Researcher: The target is lumazine-binding protein from Alphaproteobacteria: MSDDYRAVAQQLKTYFNGLHYSDTVLLRRVLHPKARYVTATGEELVNLSMDEYLPIVAKRASPASRGEERKDEIVSIEFAGPKTAFAIVHCAVGERYFTDFLTFIKDRGRWQIISKVFHYDIVTGDTRKREDETCLT

The starting nanobody, numbered sequentially along its chain, is: QVQLVESGGGLVQAGGSLRLSCTASGRTSSINATAWFRQAPGKEREFLATVFWDDGFTPYMDSVKGRFTISRDKGKNTVYLQMDSLKPEDTAVYYCTANEGSYSGKKYWGQGTQVTVSS

The two are predicted to dock like this:
Amino acid sequence: MSDDYRAVAQQLKTYFNGLHYSDTVLLRRVLHPKARYVTATGEELVNLSMDEYLPIVAKRASPASRGEERKDEIVSIEFAGPKTAFAIVHCAVGERYFTDFLTFIKDRGRWQIISKVFHYDIVTGDTRKREDETCLT
Amino acid sequence: QVQLVESGGGLVQAGGSLRLSCTASGRTSSINATAWFRQAPGKEREFLATVFWDDGFTPYMDSVKGRFTISRDKGKNTVYLQMDSLKPEDTAVYYCTANEGSYSGKKYWGQGTQVTVSS
Repeated sequence: MSDDYRAVAQQLKTYFNGLHYSDTVLLRRVLHPKARYVTATGEELVNLSMDEYLPIVAKRASPASRGEERKDEIVSIEFAGPKTAFAIVHCAVGERYFTDFLTFIKDRGRWQIISKVFHYDIVTGDTRKREDETCLT
Repeated sequence: QVQLVESGGGLVQAGGSLRLSCTASGRTSSINATAWFRQAPGKEREFLATVFWDDGFTPYMDSVKGRFTISRDKGKNTVYLQMDSLKPEDTAVYYCTANEGSYSGKKYWGQGTQVTVSS
């Protein structure tokens, strides 16, 4: 296990905590200032800078304050070279279950996410049945 | 417990400068980041800048980059926000925050200091 693998894994733990607590200072440690936040999951392409995305995180009640179960998972970390890595992770926020494709760069000695491209599934009520459907925002 | 005290606010003419200070006391050994936020009347609180205590990384909000500079004096447990080229839209209450560790989400806030920029 390399020092770079441990560093990226540590940044991913900080990332998961930043999301769970809606702590944008933690997220700014992990997300490069020039990172992009991108998804095509909905009807319109979403493509945000960090100064657009992080205020949205700051406004919402955190998953922690709602008592939400964490579903954080590191699926894989792959290195292309000494300054480029790619991670696949899962997490849950509200009704949404995320699969994040996270490109990392090592910039001035710090591993940071330069691209967050993701898909989410809506976890709604009952695929097992009954009336357990949940309508979240 | 950590207490944060901001100082250095006041009234300044547009184009002028102010230096804000945030001094931490108490159990400061657990702090790994200090950040500045501001809130103008009727507006939401917005991020300005942070300094991470371990490696000195200093991300800024783009709108203040080049005008505002965050720095830390390790010997005094003090973080500064130097604000240059001030504009009336910089009028706000300025808050410092401190984060404890990367995993706890525990955050401390100061009481704020008023900055008023007159045209």

Modeller: Every structure and every effect on binding described here is a computed prediction, with nothing measured.

Researcher: Classify the predicted effect of Tyr103Pro, in the binder's CDR3, on binding as increased, decreased or unchanged.

Modeller: Decreased, by a large margin. Tyr103 hydrogen-bonds to the target's Gln10 and lies against Gln10 and Lys13, whereas proline only grazes target Tyr21. Proline also restricts the backbone and lacks an amide hydrogen, so it may distort the loop. The starting design remains the reference.

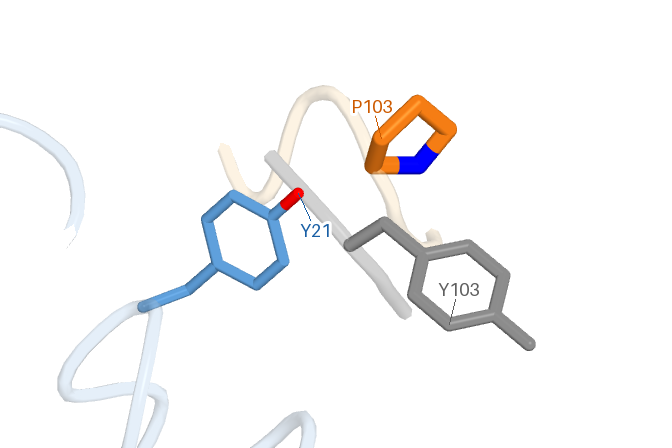
Tyr103Pro near target Tyr21, with the old binder overlaid on the new pose, the old side chain gray, the new one orange and target residues blue. In every panel, a dashed line is a polar contact in that particular model; only those that persist from model to model count as bonds in the text.

Researcher: How would Asn99Phe, also in CDR3, change engagement with the target?

Modeller: It greatly weakens predicted engagement. Asn99 hydrogen-bonds to Asp23, in a target loop, and rests against the neighbouring Val25. With phenylalanine, the binder has no reliable pose. The ring cannot supply that hydrogen bond and may be too bulky here.

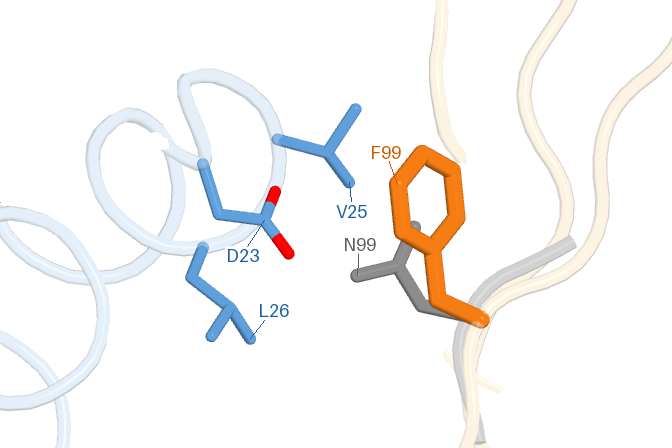
Asn99Phe with target Asp23, Val25 and Leu26.

Researcher: If the CDR3 variant Lys107Arg were made, would it lose grip?

Modeller: Yes, its predicted grip would loosen sharply. Lys107 forms a salt bridge with target Asp23. Arginine keeps the bridge and adds contact with target Val25, so the contacts do not explain the loss.

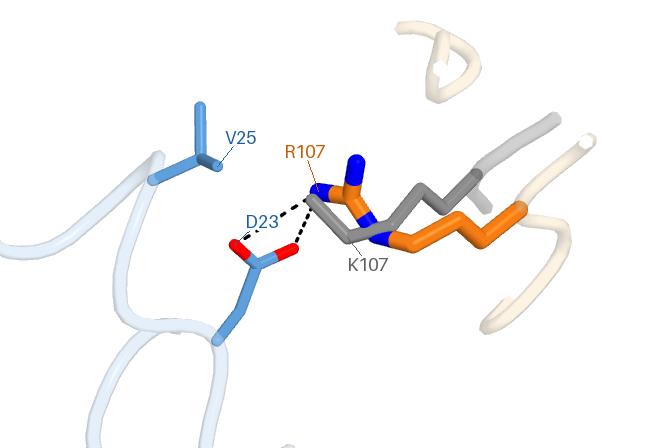
Lys107Arg with target Asp23 and Val25.

Researcher: Is Pro59Gln, in CDR2, expected to keep, gain or lose binding?

Modeller: It is likely to lose binding. Proline scarcely reaches target Arg28, while glutamine hydrogen-bonds to it, backbone included, and lies against it and Pro33. The binder's Phe57 shifts from target Gln112 toward Arg28 and Arg29, and binder Asp62 loses a backbone hydrogen bond to target Asp51. Despite the new contacts, giving up proline's rigidity may cost more than they return.

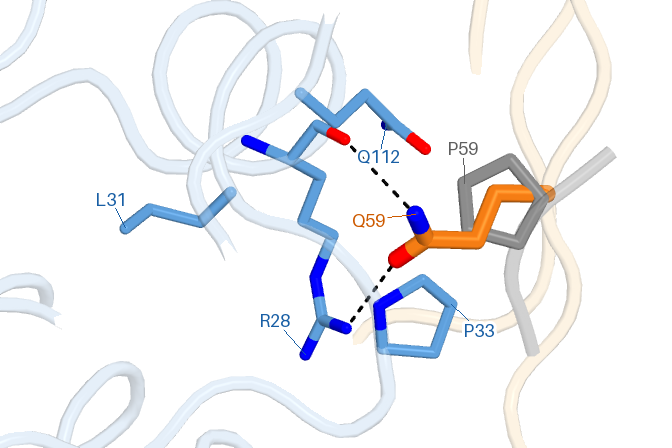
Pro59Gln with target Arg28, Leu31, Pro33 and Gln112.

Researcher: How would you classify the effect of Ser104Gly, in CDR3?

Modeller: Predicted binding is greatly decreased. Either residue only brushes target Tyr21. Elsewhere, binder Tyr103 gains contact with target Asn17, and the framework's Phe37 loses contact with target Val25. Glycine's flexibility may unsettle the loop. The reference is still the starting design.

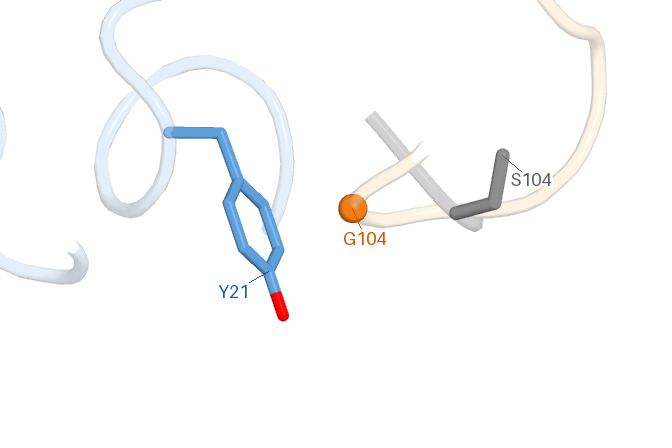
Ser104Gly with target Tyr21.

Researcher: What would Phe52Trp, in CDR2, do to engagement?

Modeller: It strengthens predicted engagement. Phe52 sits against Val25 and Arg29 on a target helix, and tryptophan keeps those contacts while reaching Leu26. The larger ring probably covers this hydrophobic patch more fully. Binder Phe57 also gains target Arg29 and leaves Gln112, and binder Asp62 loses its backbone hydrogen bond to target Asp51. This variant becomes the reference.

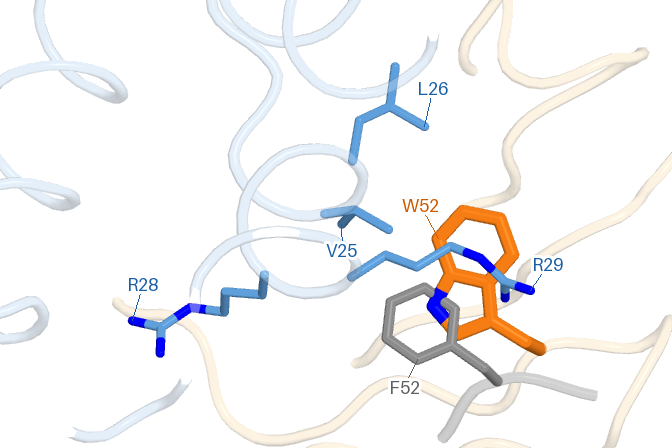
Phe52Trp with target Val25, Leu26, Arg28 and Arg29.

Researcher: Would Phe57Arg, in the same loop, loosen the binder's grip?

Modeller: Yes, severely, according to the prediction. Phe57 lies against target Arg29 and against Arg110, on a target strand. With arginine, no dependable pose emerges. An aromatic ring can pack well against arginine side chains, whereas another positive charge would probably be repelled.

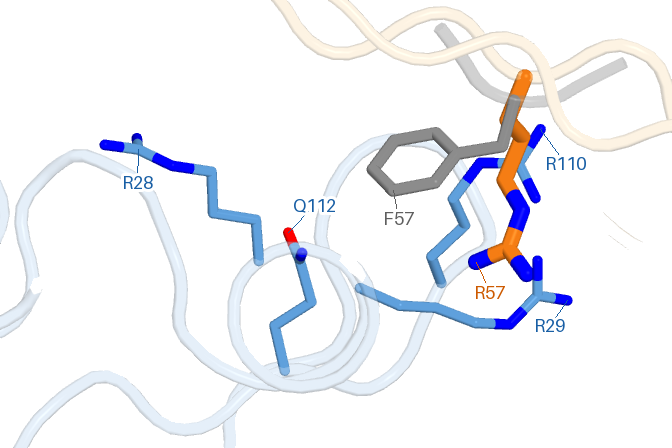
Phe57Arg overlaid on the reference pose, with target Arg28, Arg29, Arg110 and Gln112.

Researcher: Should Tyr103Asp, back in CDR3, keep, gain or lose binding?

Modeller: It is expected to gain binding. In the current reference, Tyr103 makes a backbone hydrogen bond to Asn17, on a target helix, and aspartate only just reaches that residue. The contacts do not account for the gain, though a negative charge may suit the nearby target Lys13. Tyrosine is evidently dispensable here, so proline's effect may come from its backbone. The reference now carries Phe52Trp and Tyr103Asp.

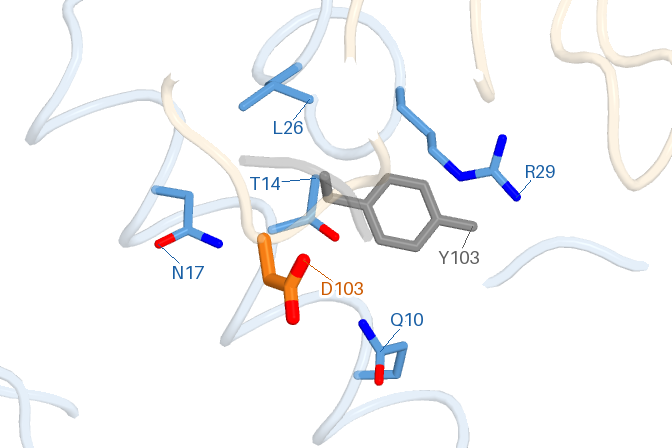
Tyr103Asp with target Gln10, Thr14, Asn17, Leu26 and Arg29.

Researcher: Is binding increased, decreased or unchanged with Lys107Asp?

Modeller: Decreased, and heavily so in the prediction. The lysine's salt bridge to target Asp23 gives way to negative charges sitting close together. Attraction presumably turns into repulsion.

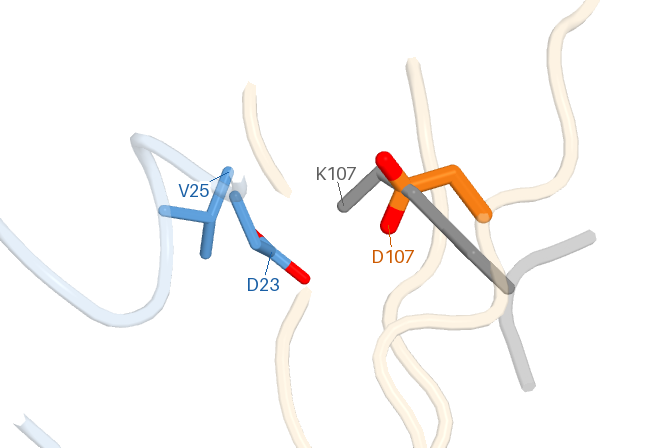
Lys107Asp with target Asp23 and Val25.

Researcher: How would Asn99Leu change engagement?

Modeller: It weakens predicted engagement. Leucine trades the hydrogen bond to target Asp23 for contact with target Leu26. Together with phenylalanine, this suggests that a small polar side chain suits the spot better than a hydrophobic one.

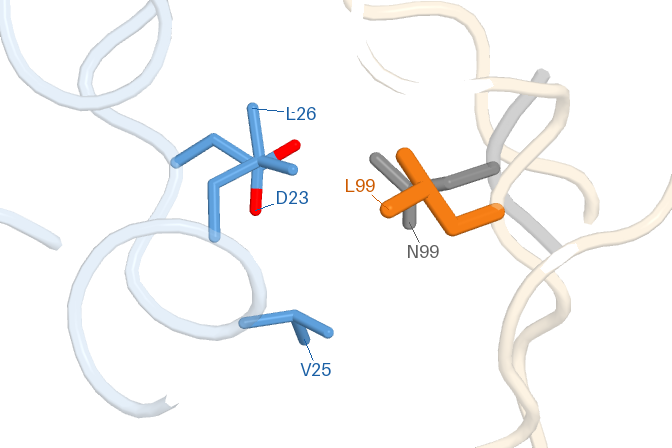
Asn99Leu with target Asp23, Val25 and Leu26.

Researcher: Would the CDR2 variant Asp54Gln lose grip?

Modeller: No, its predicted grip stays about the same. Asp54 forms a salt bridge with target Arg29, while glutamine makes no lasting contact. Binder Asn99 picks up contact with target Val25. The bridge seems expendable, perhaps because binder Asp55 also pairs with Arg29. The reference is unchanged.

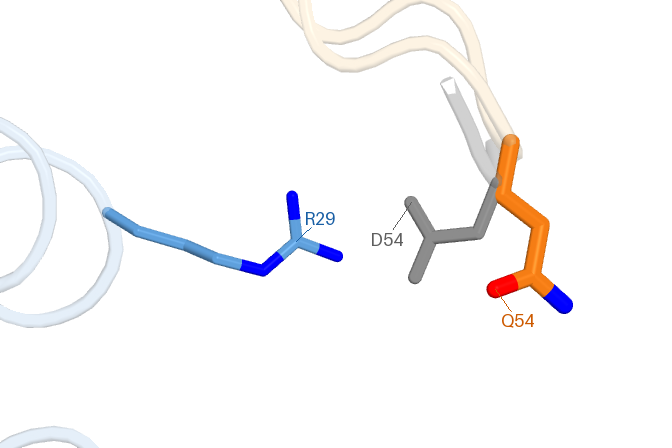
Asp54Gln with target Arg29.

Researcher: Is Asp54Gly expected to keep, gain or lose binding?

Modeller: It is likely to keep it. Glycine also gives up the bridge to target Arg29, and has no persistent contact in its place. Even removing the side chain makes little difference, so this position appears to contribute little. The reference retains Asp54.

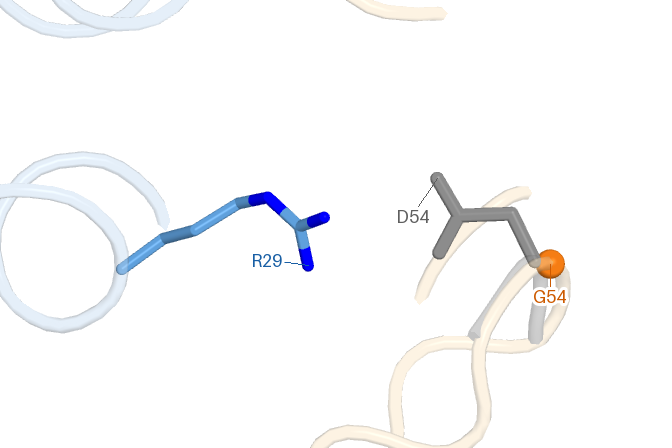
Asp54Gly with target Arg29.

Researcher: Classify the effect of Gly56Leu, further along CDR2.

Modeller: Predicted binding is essentially unchanged. Glycine only skims target Arg110, and leucine finds no stable contact. The added bulk probably lies clear of the interface, and it is not carried forward.

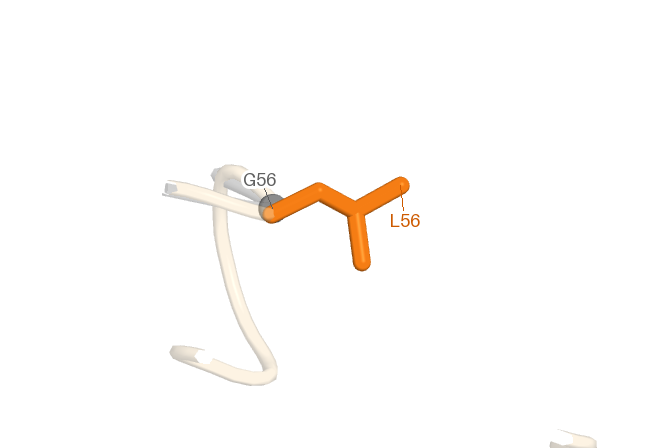
Gly56Leu, with no target residue near enough to be drawn.

Researcher: How would engagement respond to Phe57Asn?

Modeller: It is predicted to weaken. Asparagine still touches target Arg110 but loses the ring's contact with Arg29. This is milder than the arginine substitution, which fits a neutral side chain giving up packing without adding repulsion.

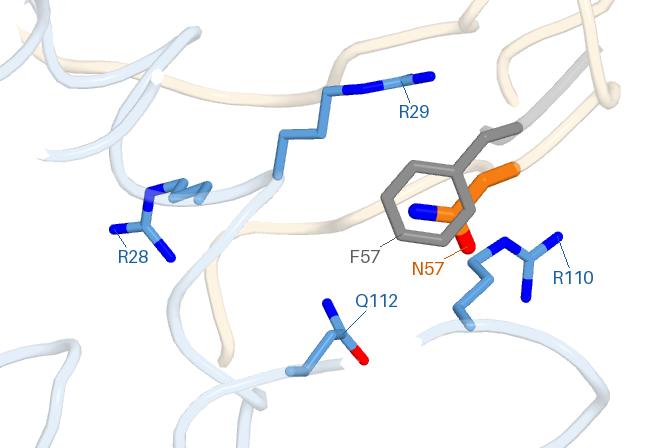
Phe57Asn with target Arg28, Arg29, Arg110 and Gln112.

Researcher: If Asp55Leu were made in CDR2, would the binder lose grip?

Modeller: Yes, its modelled grip would loosen drastically. Asp55 forms salt bridges with target Arg29 and Arg110, linking helix and strand. With leucine, the binder's placement becomes uncertain. Unlike Asp54, this acid appears central, probably because it balances the charge where those arginines meet.

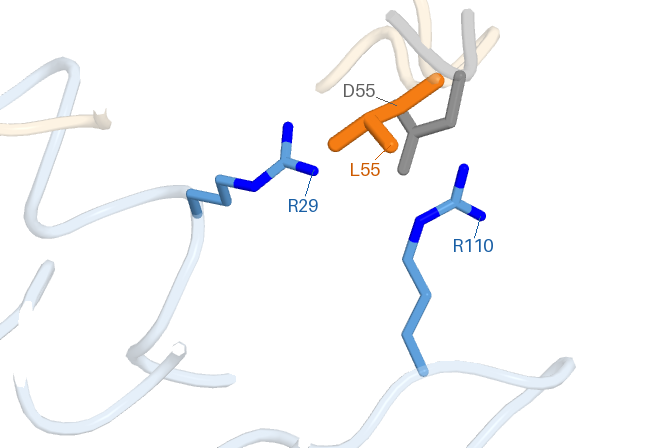
Asp55Leu overlaid on the reference pose, with target Arg29 and Arg110.

Researcher: Does Ala35Ser, in CDR1, keep, gain or lose binding?

Modeller: It is expected to keep it. Alanine and serine alike make only glancing contact with target Val25, so the hydroxyl seems to matter little. Binder Asp103 gains a hydrogen bond to target Asn17, without a clear benefit. The reference keeps Ala35.

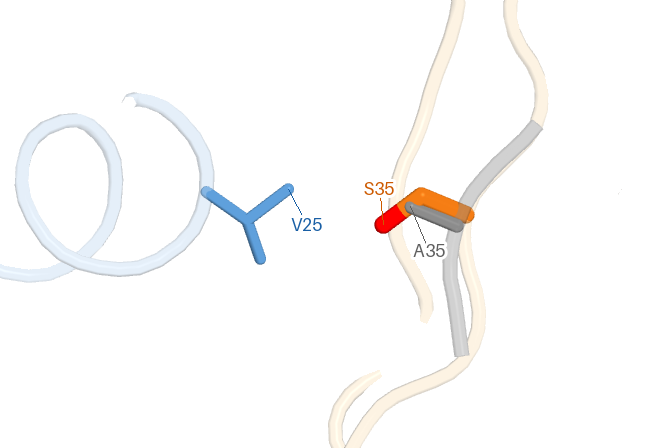
Ala35Ser with target Val25.

Researcher: How would you classify Lys107Arg on the current reference?

Modeller: Predicted binding is about unchanged. Arginine again keeps the bridge to target Asp23 and reaches Val25. The binder's Ala35 and Thr50 also settle against Val25, and its Asp103 pairs with target Lys13, but its Asn99 loses the hydrogen bond to Asp23. These shifts may cancel out. Since the same substitution is very costly in the starting design, its effect seems to depend on the rest of the binder. Lys107 stays.

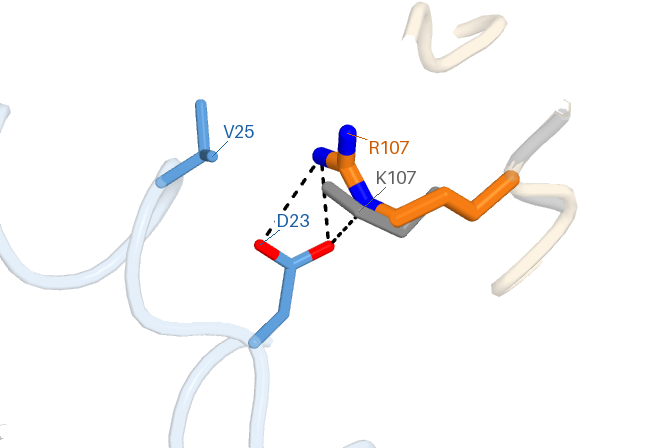
Lys107Arg with target Asp23 and Val25.

Researcher: Which design is best overall?

Modeller: The one carrying Phe52Trp and Tyr103Asp, which has a confidently modelled interface and is predicted to bind far better than the start: QVQLVESGGGLVQAGGSLRLSCTASGRTSSINATAWFRQAPGKEREFLATVWWDDGFTPYMDSVKGRFTISRDKGKNTVYLQMDSLKPEDTAVYYCTANEGSDSGKKYWGQGTQVTVSS

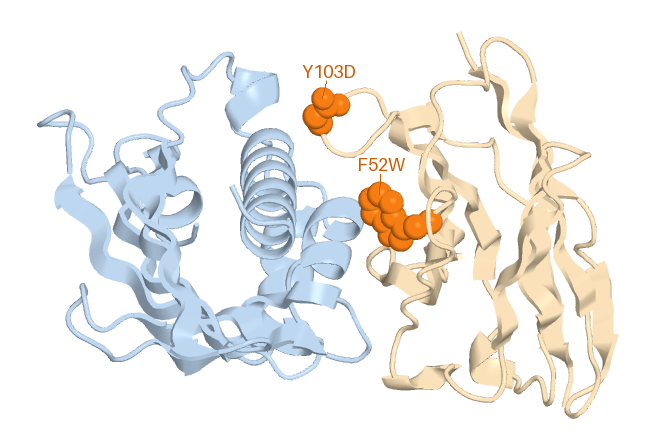
The whole final complex, with the target pale blue, the binder pale orange and side chains that differ from the start as orange spheres.

Researcher: What does this target want from a binder?

Modeller: The predictions favor a large aromatic at binder position 52, with tryptophan covering target Val25, Leu26 and Arg29. Target Arg29 and Arg110 are best met by an acid at 55 and an aromatic ring at 57. Target Asp23 calls for a small hydrogen-bonding side chain at 99 and a positive charge at 107, where lysine is the safer choice. Aspartate is preferred at 103, for reasons the contacts leave open. The framework's Phe37, Phe47 and Glu44 rest against target Val25, Arg28 and Lys59 respectively, though no variant tests them.

Binder positions 35, 54 and 56 tolerate the substitutions tried. The predictions argue against a positive or small polar residue at 57, a negative charge at 107, and hydrophobic replacements at 55 or 99. They also disfavor changes likely to alter backbone flexibility, such as proline at 103, glycine at 104 or glutamine in place of Pro59.